Mutations in a nanobody directed at an ArsR family regulator

The nanobody covered a patch formed by two helical stretches, the loop between them and the edge of a neighbouring pair of strands. This surface belonged to an ArsR family transcriptional regulator from Caenispirillum bisanense, and it mixed histidines and glutamates with small nonpolar side chains. All structures and binding effects described here were computed estimates and would need confirming by experiment.

Target sequence: MSMTGDPQTQVMADRLAALGHPTRITIVEHLAHCPEGLAVTALQEALGIPLSTLSHHLVKLVHCGIVSQHRNGRTLLCRVEAGVLADVSSRLSPAARPPDGEA

Starting nanobody (121 residues): QVQLQESGGGLVQAGGSLRLSCAASRSISSMLYMNWYRQPPGMQRELVATITKKDTPYYADSVKGRFTISRDRARNTVYLQMNSLKPEDTGVYYCNALLRRRGSGTLVSYWGQGTQVTVSS

This is the structural model for those sequences.
């Protein structure tokens, strides 16, 4: 018997599991600050890790929908999907609800 | 706190050249990335070029071969040399810098105010 039954909860769980690694948190942090994307090789240079290691982590982030990749000529750009980080925050934080007194 | 100021925009005829400058109020040697973005009229902002901490450049396909990003560490300035300009290059150009805060290790990004580039046919 499925306890969840909610596909959106499973998606959130997969995203949180993907973020449960120091390297993947760092990747997402860099990409969040460059919202129109970064070249994979620029990201690799900044992180100082082998390209194969970065690719391994990016595959996990792409699979769960946190990151997307777009080819621009010979350049592969990575970016965080719009709204994904806000969705994670709002699902888990009461402060993400519209505040009654903030207006 | 880092302040970024763009300059060098203006009106230029197609085929012409402009050099944009992004001057930083503090040293840019430790910045992880410095980016140029542009926002064409009525369109979304797009990445134009990136220069890394090691001075490695990356370019959007639409500007590759025509634009050159470079850095002058002594002047704390990043440049975008724009050659063979086309009307499609018209837009507001923004510089952006990403650095890691000393101590905490938290990433912080800073944006300039933008400079208008208009390329007439």
């Amino acid at each position: 018997m499925s306890m969840t039954g909610d596909p959106q909860t499973q998606v959130m769980a997969d995203r949180l599991a993907a973020l449960g690694h120091p390297t993947r948190i760092t990747i997402v942090e860099h990409l969040a600050h460059c919202p129109e994307g970064l070249a994979v090789t620029a990201l690799q240079e900044a992180l100082g890790i082998p390209l194969s290691t970065l690719s391994h982590h990016l595959v996990k982030l792409v699979h769960c929908g946190i990151v997307s990749q777009h080819r621009n000529g010979r350049t592969l750009l990575c970016r965080v999907e719009a709204g994904v980080l806000a969705d994670v925050s709002s699902r888990l934080s009461p402060a993400a609800r519209p505040p009654d007194g903030e207006a | 706190q880092v302040q970024l100021q763009e300059s060098g925009g203006g009106l230029v005829q197609a085929g012409g050249s402009l050099r944009l400058s992004c001057a930083a109020s503090r040293s840019i040697s430790s910045m992880l990335y410095m980016n140029w973005y542009r926002q064409p009229p009525g369109m979304q902002r797009e990445l134009v070029a990136t220069i890394t901490k090691k001075d490695t450049p990356y370019y959007a396909d639409s500007v590759k071969g025509r634009f050159t990003i470079s850095r002058d560490r002594a002047r704390n300035t990043v440049y975008l040399q724009m050659n063979s300009l086309k009307p499609e290059d018209t837009g507001v150009y923004y510089c952006n810098a990403l650095l890691r805060r000393r101590g905490s290790g938290t990433l912080v990004s800073y944006w300039g105010q933008g400079t208008q580039v208009t390329v007439s046919s």

Residues were numbered sequentially along each chain, without an antibody numbering scheme. In the starting model, the nanobody's CDR1 placed Tyr33 against target His30, Leu38, Ala42 and Ala46. CDR2 gathered around target Glu45, with its Tyr58 lying over target Ala39, Thr41 and Ala42. CDR3 met target Glu29, His30 and His33, while framework Tyr37 and Asp61 reached target Glu36 and Asn72, respectively. Every mutation was made in the nanobody and compared with the working design, the best one up to that step.

In the first step, the predicted verdict on Thr52→Arg + Thr56→His + Asn96→Arg was greatly reduced binding. Both CDR2 threonines had donated hydrogen bonds to target Glu45, and Thr52 had also rested on target Ala42, whereas Asn96 in CDR3 had only grazed target His33. The variant could not be placed reliably on the target. Arginine can pair with glutamate, but these larger side chains may not have fitted, and no one mutation could be blamed.

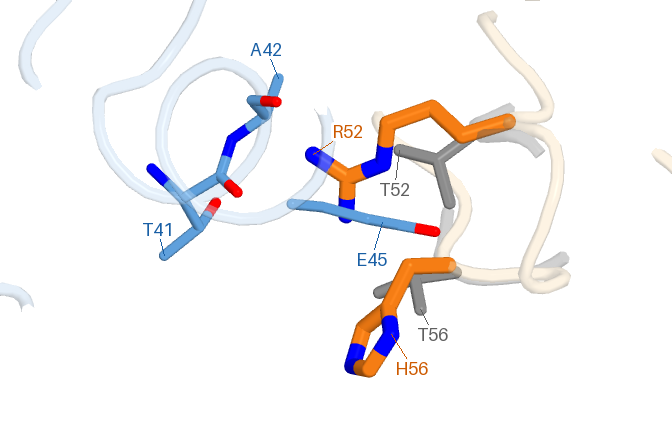
Thr52→Arg and Thr56→His near target Thr41, Ala42 and Glu45, with old side chains gray, new ones orange and target residues blue. These views use one predicted model apiece and draw its polar contacts as dashes; some don't hold up in repeat predictions, and the text doesn't count them.

The nanobody with Thr52→Ala was expected to bind less avidly than the working design. Alanine still touched target Glu45 but lost both the hydrogen bond to it and the contact with target Ala42. This suggested that threonine served twice here, offering a hydroxyl to the carboxylate and a little nonpolar bulk to the helix.

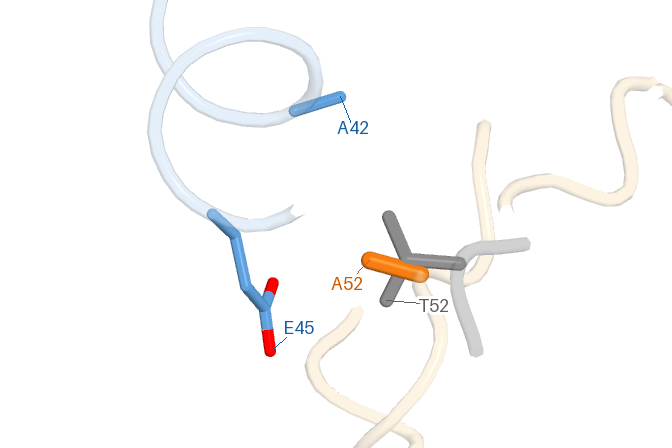
Thr52→Ala beside target Ala42 and Glu45.

For Ser29→Asp + Thr56→Asn + Thr106→Ser, the modelled interface bound about as well as before. Position 29 in CDR1 and position 106 in CDR3 had no lasting target contact in either form. Asn56 kept the hydrogen bond to target Glu45, so an amide apparently could stand in for the hydroxyl. The set was not carried forward.

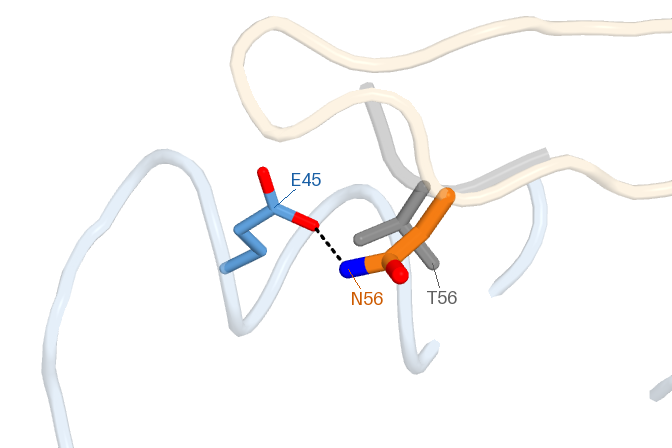
Thr56→Asn beside target Glu45.

The computed verdict on Ser109→Gln was much weaker binding. In CDR3, Ser109 had lain against target His33 and formed a hydrogen bond with it, and the variant had no dependable binding position. Glutamine also makes hydrogen bonds, but its polar group sits farther from the backbone, probably too far for so close a partner.

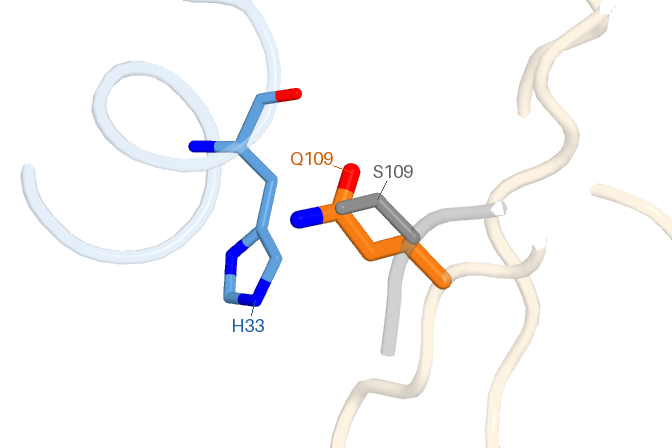
Ser109→Gln beside target His33.

With Val108→Leu, the nanobody was predicted to bind less avidly than the working design. Either CDR3 side chain only brushed target His33, yet the backbone hydrogen bond from framework Asp61 to target Asn72 disappeared. The local contacts did not explain the loss, although the distant change hinted that the nanobody had shifted slightly.

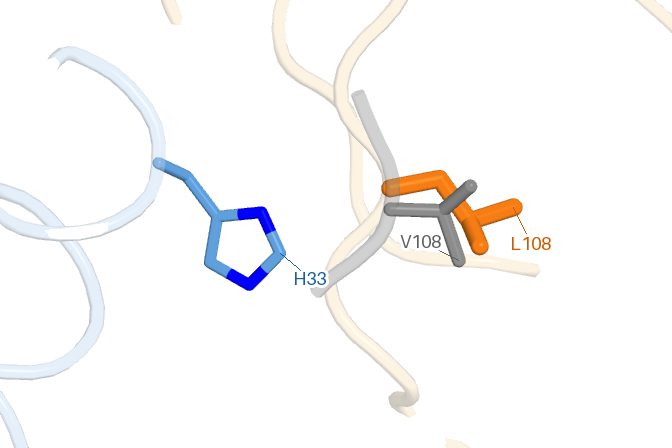
Val108→Leu beside target His33.

For Tyr33→Asn + Asn35→Lys + Leu107→Phe, the interface was predicted to bind far worse. Tyr33 had hydrogen-bonded to target His30 while covering Leu38, Ala42 and Ala46. Asn35, also in CDR1, had skimmed target Cys34 and Leu38, and Leu107 in CDR3 had lain across target Glu29, His30 and His33. No trustworthy complex emerged. Losing an aromatic ring and adding a charge beside a nonpolar patch were plausible causes, but neither was separated from the added bulk at 107.

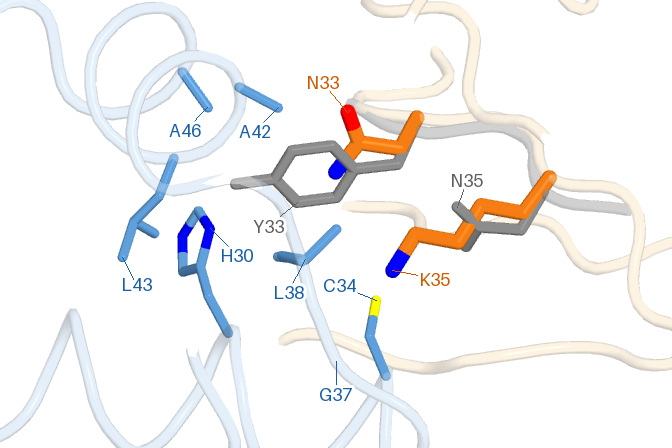
Tyr33→Asn and Asn35→Lys, laid onto the earlier design's pose, near target His30, Cys34, Leu38, Ala42 and Ala46.

The predicted verdict on Ser109→Arg was reduced binding. Serine's close hydrogen bond to target His33 gave way to a model too uncertain to assign contacts. As with glutamine, a long side chain seemed a poor substitute for a short one.

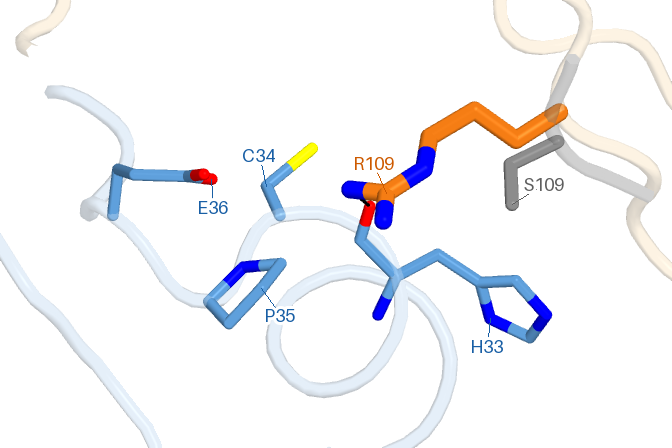
Ser109→Arg near target His33, Cys34, Pro35 and Glu36.

The nanobody carrying Leu32→Asn + Leu98→Tyr + Val108→Tyr was expected to bind much less avidly than the working design. Leu32 in CDR1 had been at the fringe of target His30, while in CDR3 Leu98 had pressed on target His33 and Val108 had grazed it. The variant's placement was unresolved. Two new rings may have crowded that histidine, though their effects were not isolated.

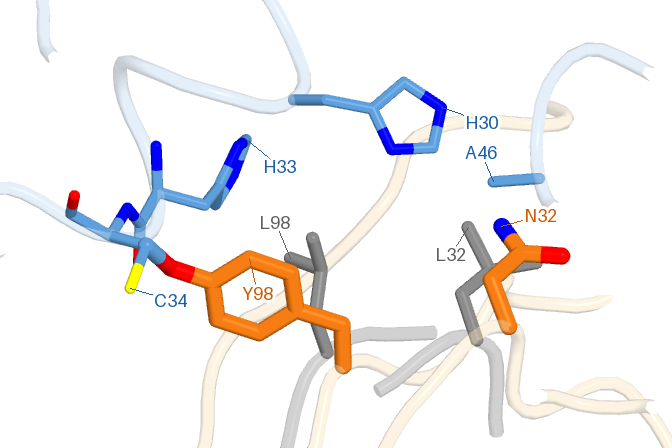
Leu98→Tyr and Leu32→Asn near target His30, His33, Cys34 and Ala46.

For Tyr33→His + Thr52→Leu + Gly105→Asp, the computed interface bound far worse. Gly105 in CDR3 had made no stable contact, but Tyr33 and Thr52 had met the target side by side at Ala42, with hydrogen bonds to His30 and Glu45, respectively. No reliable arrangement was found for the variant. Histidine has less reach than tyrosine, and leucine cannot donate a side-chain hydrogen bond, so either might have contributed.

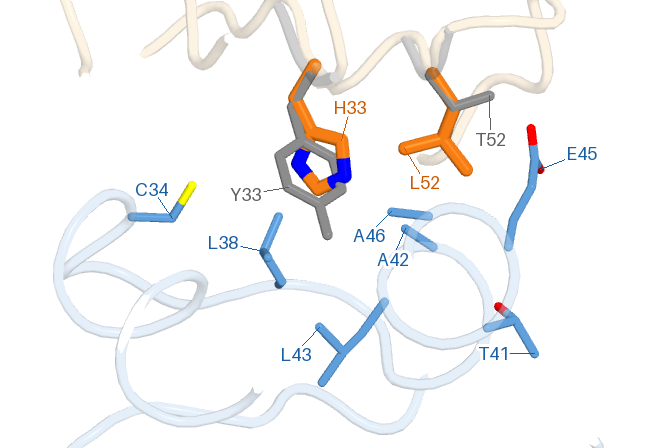
Tyr33→His and Thr52→Leu, laid onto the earlier design's pose, near target Leu38, Ala42, Glu45 and Ala46.

The modelled verdict on Tyr33→Val + Thr106→Tyr + Ser109→Lys was sharply reduced binding. The mutations removed the groups that had hydrogen-bonded to target His30 and His33, and enlarged a CDR3 residue that had stayed clear of the target. The bound position became uncertain. Lysine fitted the pattern of long side chains at 109, so the result could not be assigned to the loss of Tyr33 alone.

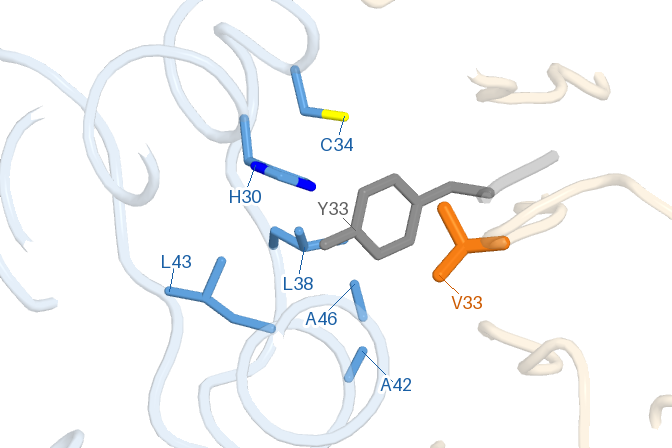
Tyr33→Val near target His30, Leu38, Ala42 and Ala46.

With Thr52→Asp, the nanobody was predicted to bind far less avidly than the working design, and no credible complex remained. Threonine had donated a hydrogen bond to target Glu45 and touched Ala42. Aspartate is similar in size but would set one negative charge against another, which probably explained why it fared worse than alanine.

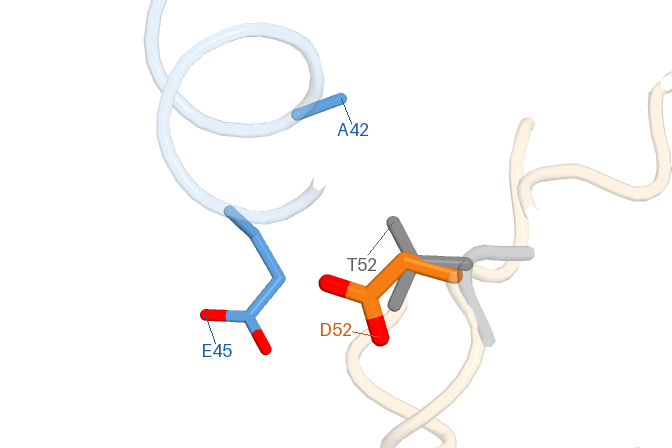
Thr52→Asp beside target Ala42 and Glu45.

For Gly105→Ser, the interface was predicted to bind better, and this variant became the working design. Neither residue held a contact with the target, so the contacts offered no explanation. Serine allows fewer backbone conformations than glycine and may have steadied CDR3.

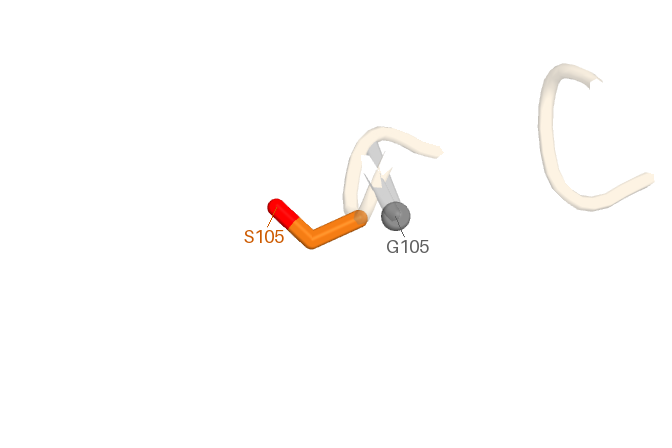
Gly105→Ser, with no target residue close enough to be drawn.

The computed verdict on Thr56→Leu was weaker binding. The hydrogen bond to target Glu45 was lost, and leucine made only glancing contact with that residue. Together with the earlier tolerance of asparagine, this suggested that position 56 needed a compact hydrogen-bond donor more than nonpolar surface.

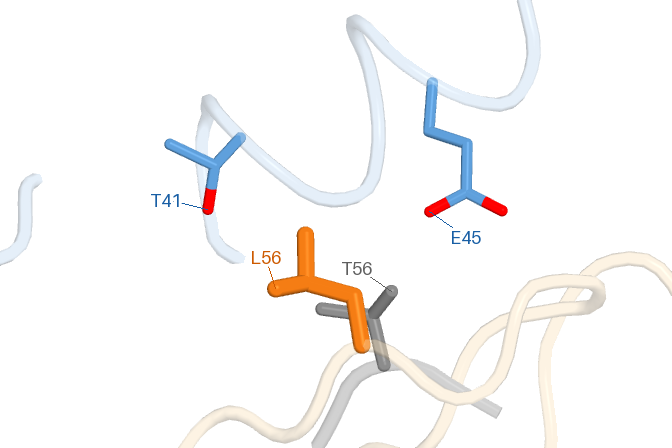
Thr56→Leu near target Thr41 and Glu45.

The nanobody with Thr56→Tyr + Tyr58→Ser + Leu107→Glu was expected to bind much less avidly than the working design. Thr56 had bonded to target Glu45, Tyr58 had covered target Ala39, Thr41 and Ala42 while hydrogen-bonding to Thr41, and Leu107 had rested on target Glu29, His30 and His33. The variant could not be positioned with confidence. Glu107 may have been repelled by target Glu29, but the lost ring at 58 and the bulk at 56 were also possible causes.

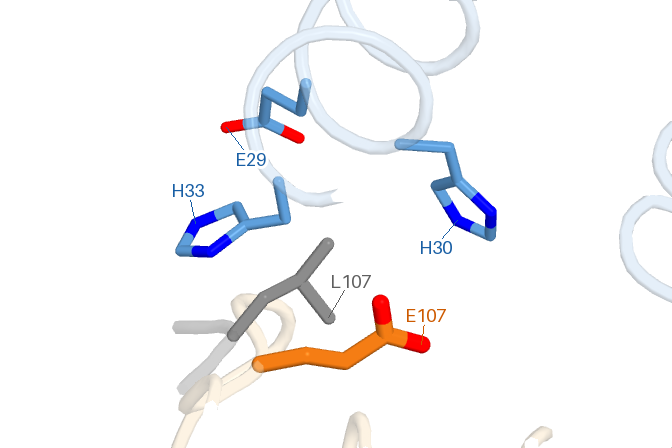
Leu107→Glu, laid onto the earlier design's pose, near target Glu29, His30 and His33.

For Thr50→Ile, the modelled interface bound worse. In CDR2, isoleucine made fuller contact with target Leu38 than threonine had, but nanobody Ser109 ceased to lie against target His33. A seemingly sensible hydrophobic pairing may thus have propped the nanobody away from another part of the site.

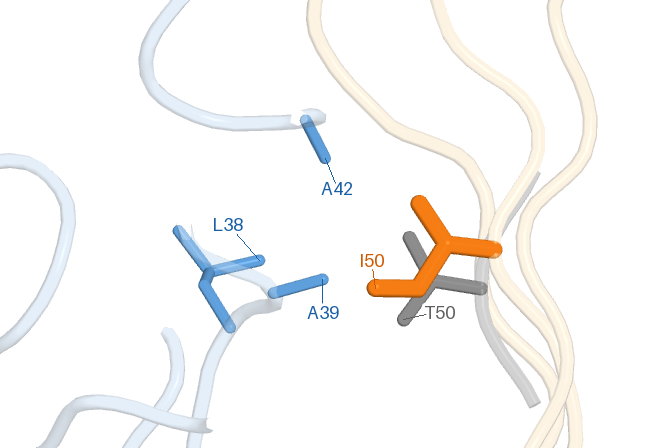
Thr50→Ile near target Leu38, Ala39 and Ala42.

The predicted verdict on Leu98→Val was improved binding, and the mutation joined Ser105 in the working design. Valine preserved the contact with target His33. Elsewhere, nanobody Tyr33 gained contact with target Cys34, and the backbone of Leu107 formed a hydrogen bond to target Glu29. The shorter side chain probably let CDR1 and CDR3 settle closer to the helix.

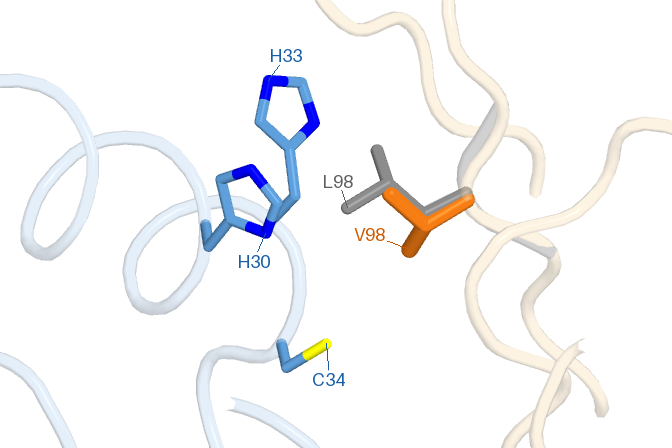
Leu98→Val near target His30, His33 and Cys34.

With Lys53→Glu + Tyr58→Trp + Asn96→Pro, the nanobody was predicted to bind more avidly than the working design, and all three mutations were kept. By this stage Tyr58 had been resting on target Ala39 and Thr75. Tryptophan retained Ala39, reached Asn72 and Leu77, and hydrogen-bonded to Thr75. Position 53 in CDR2 remained marginal to target Glu45 despite its reversed charge, and Pro96 gave up a faint contact with target His33. In the framework, Tyr37 gained contact with target Pro35 and Asp61 added a hydrogen bond to target Asn72. The broad indole appeared well suited to the strand surface, but its contribution was not tested alone.

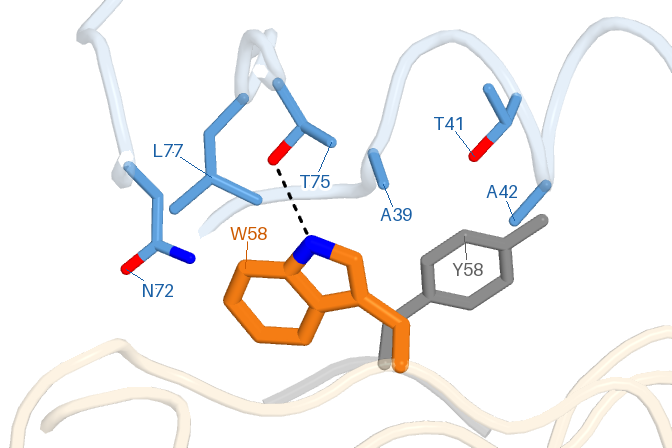
Tyr58→Trp near target Ala39, Asn72, Thr75 and Leu77.

For Val108→Ile, the computed interface bound about the same, and valine was retained. Both side chains merely grazed target His33. Isoleucine shares valine's branching next to the backbone, which might explain why it was tolerated where leucine had not been, although the working design had changed between those steps.

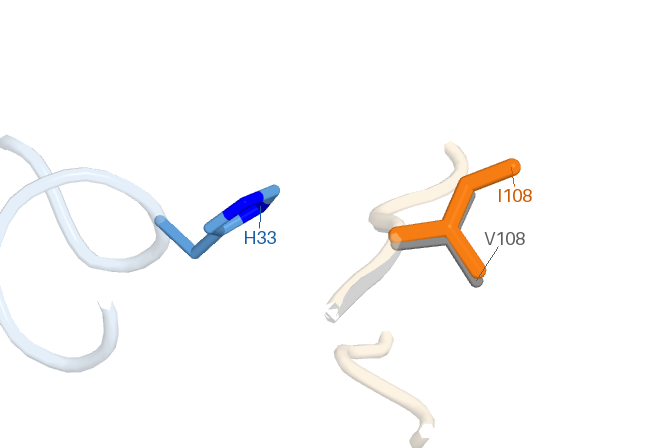
Val108→Ile beside target His33.

The best design overall carried Lys53→Glu + Tyr58→Trp + Asn96→Pro + Leu98→Val + Gly105→Ser. It was predicted to bind far better than the starting nanobody, and its interface was modelled with confidence.

Final nanobody: QVQLQESGGGLVQAGGSLRLSCAASRSISSMLYMNWYRQPPGMQRELVATITEKDTPWYADSVKGRFTISRDRARNTVYLQMNSLKPEDTGVYYCPAVLRRRGSSTLVSYWGQGTQVTVSS

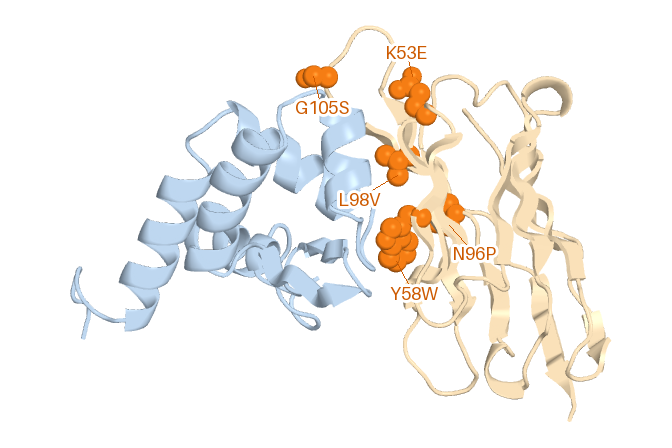
The whole final complex, with the target pale blue, the nanobody pale orange and side chains that differ from the start as orange spheres.

Taken together, the predictions favored compact hydrogen-bond donors at nanobody positions 52 and 56, flanking target Glu45 along with the backbone of Lys54. Around target His33 they favored a small serine at 109 and valine over leucine at 98, with serine at 105 helping for reasons the contacts left open. Tyr33 spanned target His30 and the adjacent nonpolar patch, and Leu107 covered target Glu29 and both histidines. Every variant replacing either had much weaker predicted binding, though always with other mutations present. Tryptophan at 58, within its set of three, was favored against the strands. The framework completed the modelled interface, with Tyr37, Arg45 and Leu47 around target Glu36, Arg45 forming a salt bridge, and Asp61 at target Asn72. The predictions argued against an acid at 52, loss of the donor at 52 or 56, long side chains at 109, leucine at 108 and the extra bulk of isoleucine at 50.